# Reviewing a nanobody against a Planctomycetota carboxypeptidase regulatory-like domain

A glutamate on one of the target's strands marks this site, forming salt bridges with neighboring arginines in the starting nanobody's CDR3. The target is a carboxypeptidase regulatory-like domain-containing protein from Planctomycetota, possibly just one domain of it. All structures and binding effects described here are computed, not measured.

Target sequence: MTAFDRVAVLVPLALLVGCGGEFQMAPVSGVVTLDGEPLANASLYFQPQRTGADPVVGPPSIGVTDEQGRYNLRAQSSDTGAVVGEHRVSISTFESRMVDPQNSDRVEIVSEERVPPRYRSPSELTYSVSRGGADDANFDLTSG

Starting nanobody: EVQLVESGGGLVQAGGSLRLSCVASGIFIGNNPLAWYRQPPGNERDWVATITPDETYYADSVKGRFTVSRDNAKNTLYLQMNSLEPEDTATYYCWDPRRLIWGQGTLVTVSS

Folding the sequences together gives this model.
Amino acid sequence: MTAFDRVAVLVPLALLVGCGGEFQMAPVSGVVTLDGEPLANASLYFQPQRTGADPVVGPPSIGVTDEQGRYNLRAQSSDTGAVVGEHRVSISTFESRMVDPQNSDRVEIVSEERVPPRYRSPSELTYSVSRGGADDANFDLTSG
Amino acid sequence: EVQLVESGGGLVQAGGSLRLSCVASGIFIGNNPLAWYRQPPGNERDWVATITPDETYYADSVKGRFTVSRDNAKNTLYLQMNSLEPEDTATYYCWDPRRLIWGQGTLVTVSS
């Protein structure tokens, strides 16, 4: 019976990065809405916060929402999720680019900011990442 | 399309300094997060530093020795590396975490 040689369980990418140094990573995903509507093309920035006397904070994690407002966090291309622990969370839709490489004052807005300042930097949002991670790290934002 | 091009790597003696550059196109660095990573020979990429529009974050191993800065006029991110040690030997990469785009890297070798 040779069928089960071909069903070698691939080690998920998340498993390959779970044994880093002084901090533990966990998978995190969720949905972002603004005034009840999915917020597309929003960047989420999860910055681990130092708690107590622990000198190691770990890398920040970034997510970008799709058309349904869904995101998955990554710390780097091979590390999915976020450091376990407390995070400050910033969310923004603003994006620009340089139009003229010889004139730094000439930038073009690619995406307008739609998120109120209280959810950006410095953000009021926090999130506690558990060892098991989360698939419901949702942020229901309001413009008012 | 977003591109990131690192430069400034080379051979330097322990205790020395080196400044790396990451020239960006397709984004404005003043409004976008960017990160520095490094890959020591035979090892995985390690996080070095992240700059956001508002703050800069450093791995504990480089804090106090490395500084990230921007030159918006040149759309260039810098990594100033001081007090270099042989363990800082690595290929250094610039990374756009929002678009998941890496530069090609620049090799830094720190000799004893």

Residues are numbered sequentially along each chain, not by an antibody scheme. Every substitution is in the binder, and each step is compared with the parent sequence, the best design up to that point.

## 1. D54N

Binder D54, in CDR2, rests against target S121 and hydrogen-bonds to it. D54N leaves an about equally good binder in the prediction, and the parent sequence stays. The asparagine keeps the contact but loses the hydrogen bond, suggesting that neither this bond nor the charge contributes much.

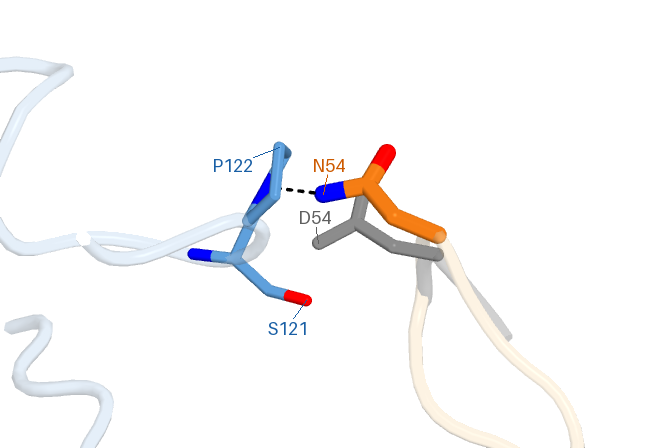
Close-up of D54N near target S121 and P122, with the old side chain gray, the new one orange and target residues blue. Throughout, dashed lines are the polar contacts of just the one model drawn; the description keeps to bonds found in a majority of the models.

## 2. F28H + Y57G + L100I

Binder F28 (CDR1) lies against target R97 and V107, binder Y57 (CDR2) against target Q47, and binder L100 (CDR3) against target R74. This form is predicted to grip the target less tightly and is dropped. Its placement is too uncertain to read contacts from. Glycine removes an entire aromatic side chain, a plausible cost, but no single substitution can be blamed.

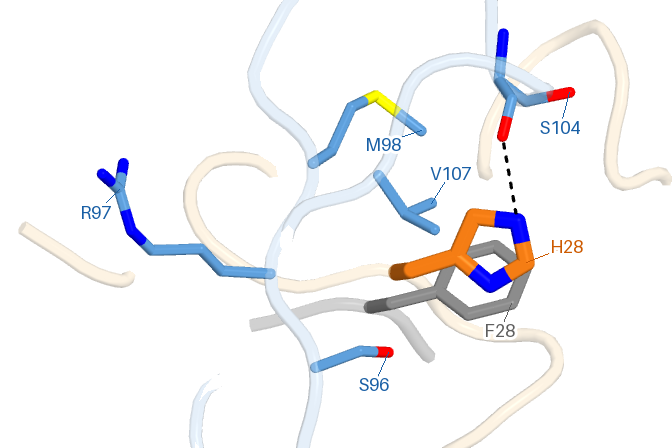
Close-up of F28H with target S96, R97, M98, S104 and V107.

## 3. L100D

Binder L100 presents a hydrophobic side chain to target R74. Against the parent sequence, L100D wins on predicted affinity by a wide margin and is carried forward. The aspartate still lies against that arginine, which binder W95 now also touches. A carboxylate probably suits the positive neighborhood better than leucine does, although no salt bridge is modelled.

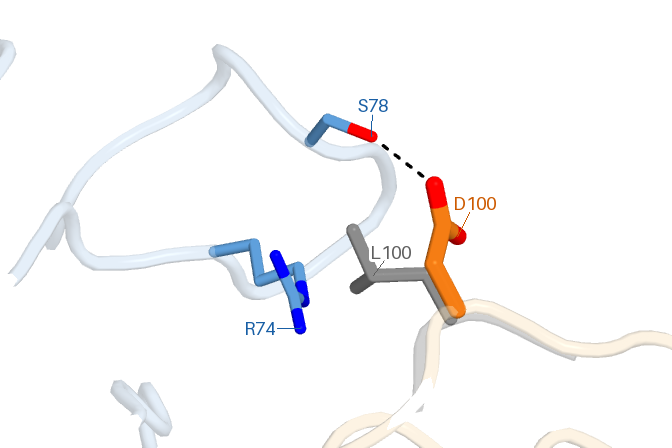
Close-up of L100D with target R74 and S78.

## 4. P97S

Binder P97, in CDR3, touches target I62 and makes a backbone hydrogen bond to target R74. P97S leaves a weaker predicted binder and is not kept. Serine preserves both interactions, but binder W95 loses target R74 and binder R98 loses target V64, while other contacts form. Removing proline's rigidity may let the loop resettle less favorably in this background.

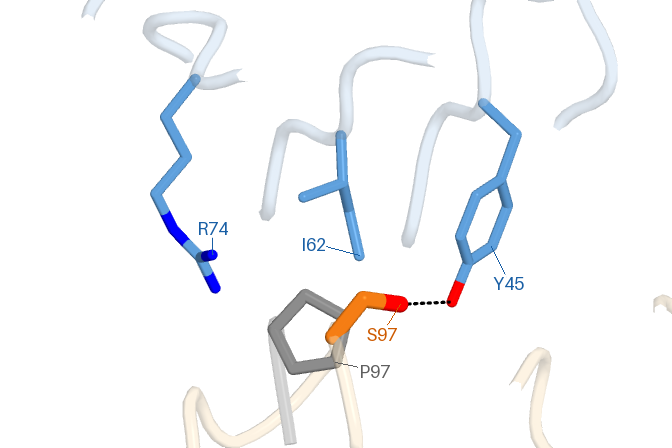
Close-up of P97S with target Y45, I62 and R74.

## 5. N31E

Binder N31, in CDR1, sits against target F94 and hydrogen-bonds to target S96. The N31E form is expected to grip less tightly, so the parent sequence stands. Glutamate retains both interactions, and the contacts do not explain the decline.

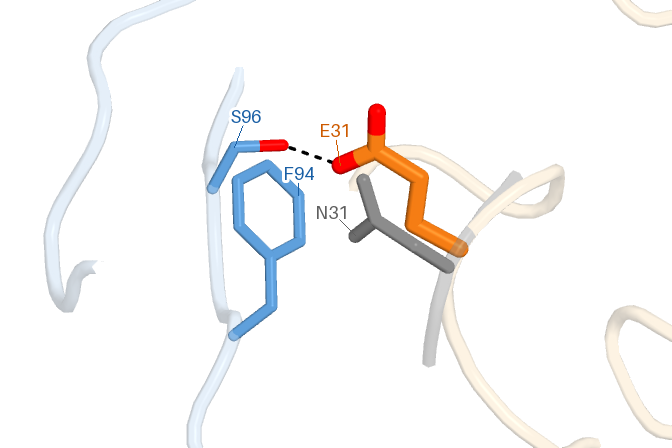
Close-up of N31E with target F94 and S96.

## 6. N31Y + P97D

Binder N31 meets target F94 and S96, while binder P97 meets target I62 and R74. The variant loses heavily on predicted affinity and is discarded. It yields no reliable binding geometry. Tyrosine may crowd the CDR1 contact, or aspartate may put an unwelcome charge beside the target's isoleucine.

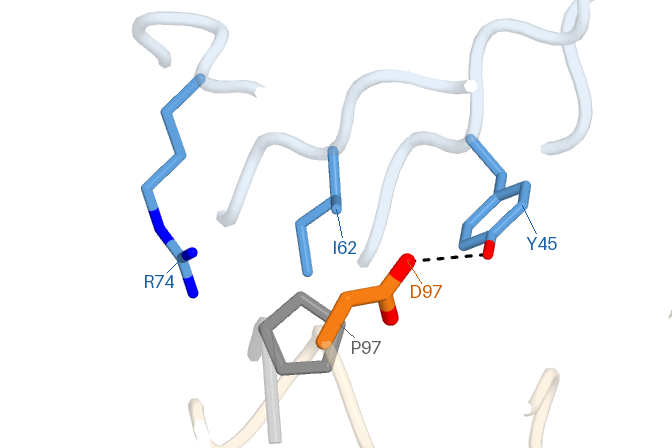
Close-up of P97D with target Y45, I62 and R74.

## 7. I27Y + W95R + R98E

Binder I27 grazes target S96, R97 and M98, and binder W95 lies against target R74 and A75. Binder R98 hydrogen-bonds to target N41, S43 and R74, touches V64 and forms a salt bridge with E95. The substitutions leave a far weaker predicted binder, which is set aside. The complex cannot be modelled with confidence. In the old arrangement, the new arginine would face target R74 and the new glutamate target E95, so charge repulsion is a likely contributor.

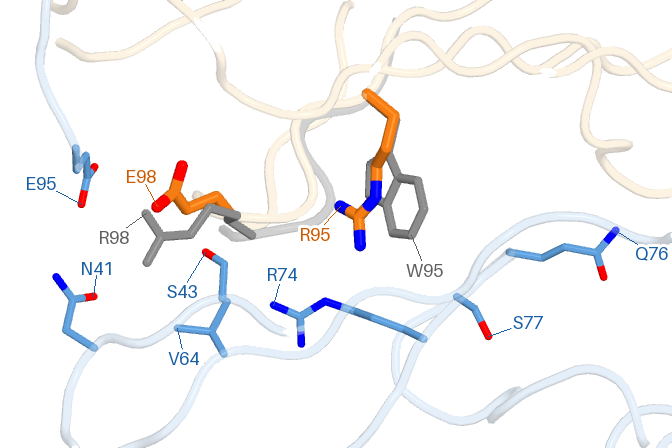
Close-up of R98E and W95R, with the variant laid onto the earlier design's pose, among target N41, S43, R74 and E95.

## 8. N31E + T52Y + P97S

Binder T52, in CDR2, touches target Y45. Binder N31 still meets target F94 and S96, and binder P97 target I62 and R74. This form is predicted to grip more tightly and becomes the parent sequence.

Binder Y52 spans target Y45 and Q47, hydrogen-bonding to the glutamine, and binder Y57 gains a hydrogen bond to target Q49. Binder E31 adds contact with target E95 and a bond to the backbone of target S96. Binder S97 keeps the proline's contacts, while binder F28 loses its packing. Since N31E and P97S each fare worse alone, the tyrosine's longer reach is the likeliest source of the gain, though it is never added by itself and the substitutions may cooperate.

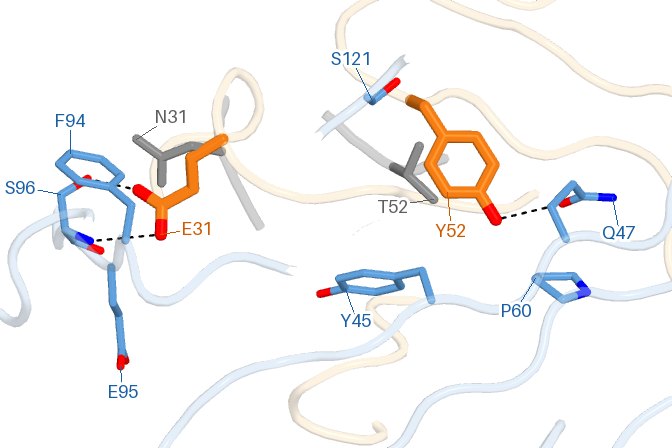
Close-up of N31E and T52Y with target Y45, Q47, F94, E95 and S96.

## 9. T50V

Binder T50, in CDR2, rests on target P60. T50V roughly ties with the parent sequence on computed affinity and is not adopted. Valine has nearly the same shape and makes the same contact, so the threonine hydroxyl appears dispensable.

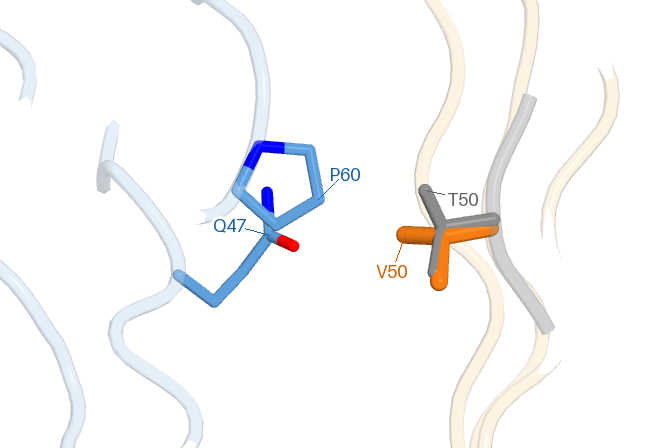
Close-up of T50V with target Q47 and P60.

## 10. Y52S + S97Y + D100N

Binder Y52 covers target Y45 and Q47, binder S97 meets target I62 and R74, and binder D100 lies against target R74 and S77, now hydrogen-bonding to the serine. The combination leaves a much weaker predicted binder and is dropped. Binder S52 only brushes target S121, and binder N100 only brushes target R74. Binder Y97 spreads over target Y45, P60 and I62 but loses the backbone bond. The added aromatic contact apparently cannot offset the polar interactions given up.

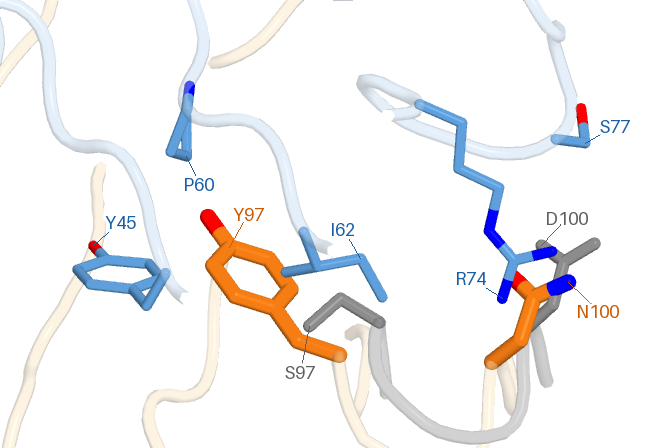
Close-up of S97Y and D100N with target Y45, P60, I62, R74 and S77.

## 11. Y52T + D100L

These substitutions restore the starting residues where binder Y52 meets target Y45 and Q47 and binder D100 meets target R74 and S77. The reverted form is predicted to grip far less tightly and is not kept. Both side chains make only glancing contact, and the hydrogen bonds to target Q47 and S77 disappear. This agrees with the aspartate's benefit in step 3, though the tyrosine's share cannot be separated.

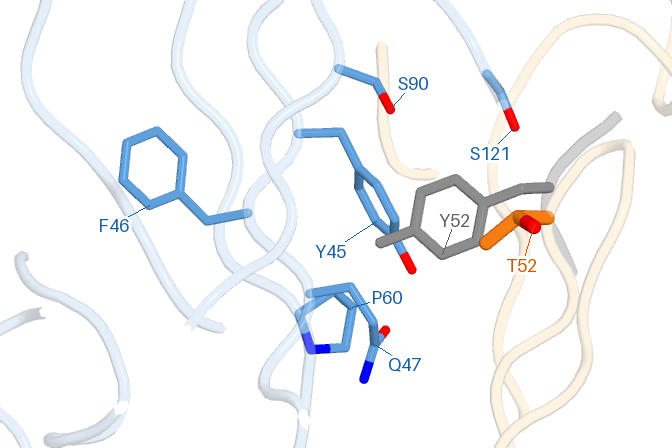
Close-up of Y52T with target Y45, Q47, P60 and S121.

## 12. R98Y + R99K + D100Q

Binder R98 and R99 form salt bridges with target E95, R98 also bonds to target N41, S43 and R74, and binder D100 engages target R74 and S77. Against the parent sequence, the variant loses badly on predicted affinity and is discarded. The binder shifts on the target. Binder K99 keeps its salt bridge, but binder Y98 moves to target S43 and S92, binder Q100 moves to target I62 and V64, and binder E31 leaves target F94 and S96. The original CDR3 charges may help fix the binder's orientation.

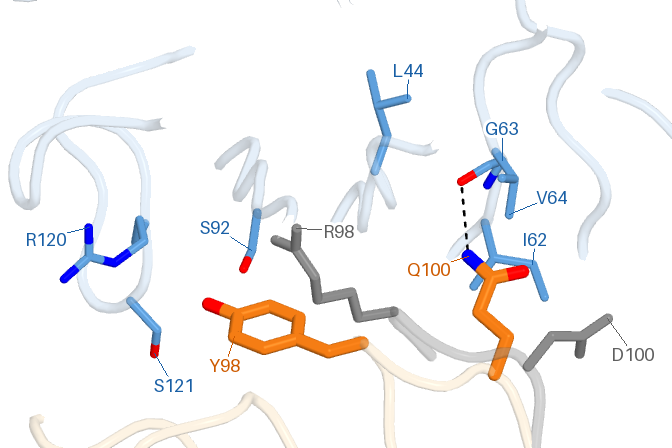
Close-up of R98Y and D100Q, with the old binder laid onto the new pose, near target L44, I62, V64 and S92.

## 13. Y52L + E55P + R98Y

Binder Y52 hydrogen-bonds to target Q47, while binder E55 (CDR2) and R98 form salt bridges with target R88 and E95 respectively. The substitutions leave a far weaker predicted binder, and the parent sequence remains. Binder L52 keeps only target Y45, and binder P55 just skims target S121. Binder Y98 touches target S43 and hydrogen-bonds to target E95, but cannot supply arginine's charge. Losing the charge pairs probably matters, though the individual costs are unresolved.

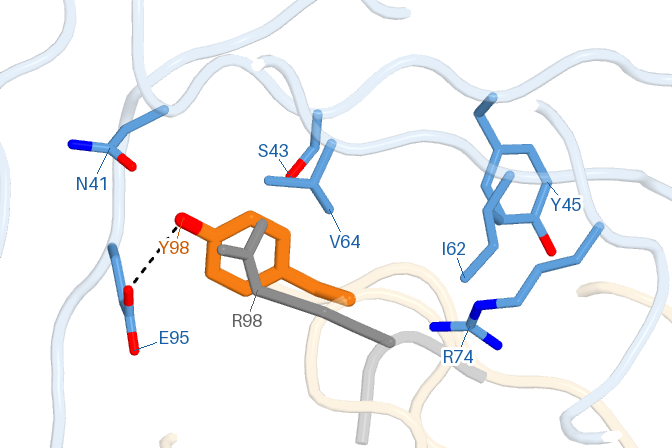
Close-up of R98Y with target N41, S43, R74 and E95.

## 14. E55T + Y57S

Binder E55 pairs with target R88 and touches target P122, while binder Y57 lies along target Q47 and Q49, hydrogen-bonding to the latter. This form is expected to grip less tightly and is set aside. Binder T55 makes no consistent contact, binder S57 only grazes the surface, and binder Y52 loses target Q47. The shorter side chains seem unable to reach their partners, loosening CDR2 as a whole.

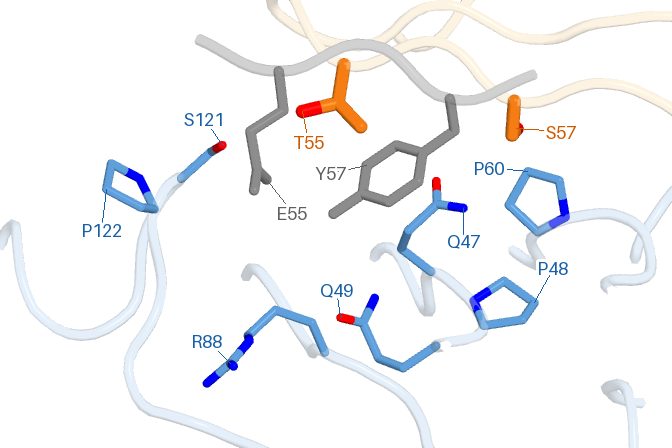
Close-up of Y57S and E55T with target Q47, Q49, R88 and P122.

## 15. F28K + L34R

Binder F28 now only brushes target S96, and binder L34, also in CDR1, has no stable target contact. The variant wins on predicted affinity and becomes the parent sequence. Binder K28 runs along target M98, S104 and V107, hydrogen-bonds to the S104 backbone and forms a salt bridge with target D105. Lysine's hydrocarbon stem and charged tip appear to suit this mixed patch. Binder R34 stays out of steady contact, but an indirect contribution cannot be excluded.

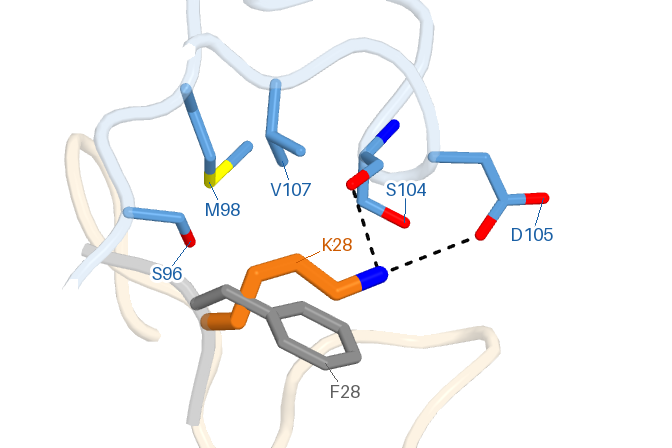
Close-up of F28K with target M98, S104, D105 and V107.

## 16. N32S + Y52P

Binder N32, in CDR1, lightly touches target Y45 and F94, while binder Y52 contacts target S121 and hydrogen-bonds to target Q47. The pair leaves a much weaker predicted binder and is not kept. Binder S32 has no lasting contact, and binder P52 only skims target Y45 and S121. Proline lacks tyrosine's reach and hydroxyl and may also distort CDR2, although N32S could share the cost.

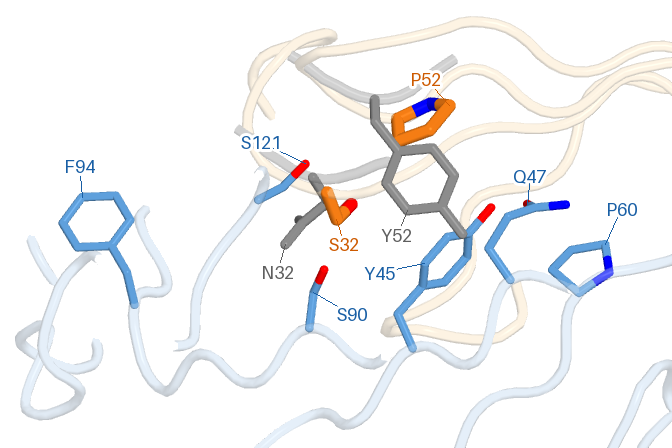
Close-up of Y52P and N32S with target Y45, Q47, F94 and S121.

## The resulting design

The best design comes from step 15 and carries F28K + N31E + L34R + T52Y + P97S + L100D. It is predicted to bind far better than the starting nanobody, with a confidently modelled interface.

Final sequence: EVQLVESGGGLVQAGGSLRLSCVASGIKIGENPRAWYRQPPGNERDWVATIYPDETYYADSVKGRFTVSRDNAKNTLYLQMNSLEPEDTATYYCWDSRRDIWGQGTLVTVSS

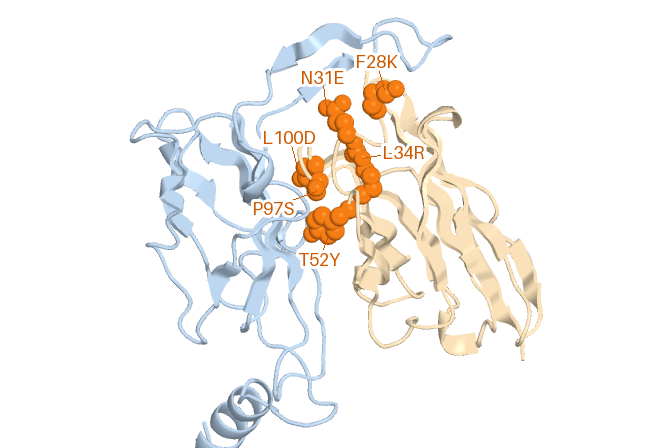
The whole final complex, with the target pale blue, the binder pale orange and side chains that differ from the start as orange spheres.

## What this target wants

In CDR3, the predictions favor aspartate at binder position 100, beside target R74 and S77, the only gain traced to a single substitution. They also favor keeping binder R98 and R99 against target E95, with R98 reaching target N41 and S43.

In CDR2, they favor tyrosines at binder positions 52 and 57 for target Q47 and Q49, and glutamate at 55 for target R88. In CDR1, they favor lysine at 28, reaching target D105. These preferences rest on combined substitutions, and binder E31 and S97 are supported only alongside Y52. Binder positions 50 and 54 tolerate the conservative changes tried. Framework residues Y37, W47 and W102 also contact the target but remain untested.

The predictions argue against shortening the binder's CDR2 tyrosines, removing the charges at 55, 98 or 100, and placing like charges opposite target R74 or E95. Variants with tyrosine or aspartate at binder position 97 also fare poorly, though always with other changes. Overall, the models favor complementary charges and side chains long enough to both pack and hydrogen-bond.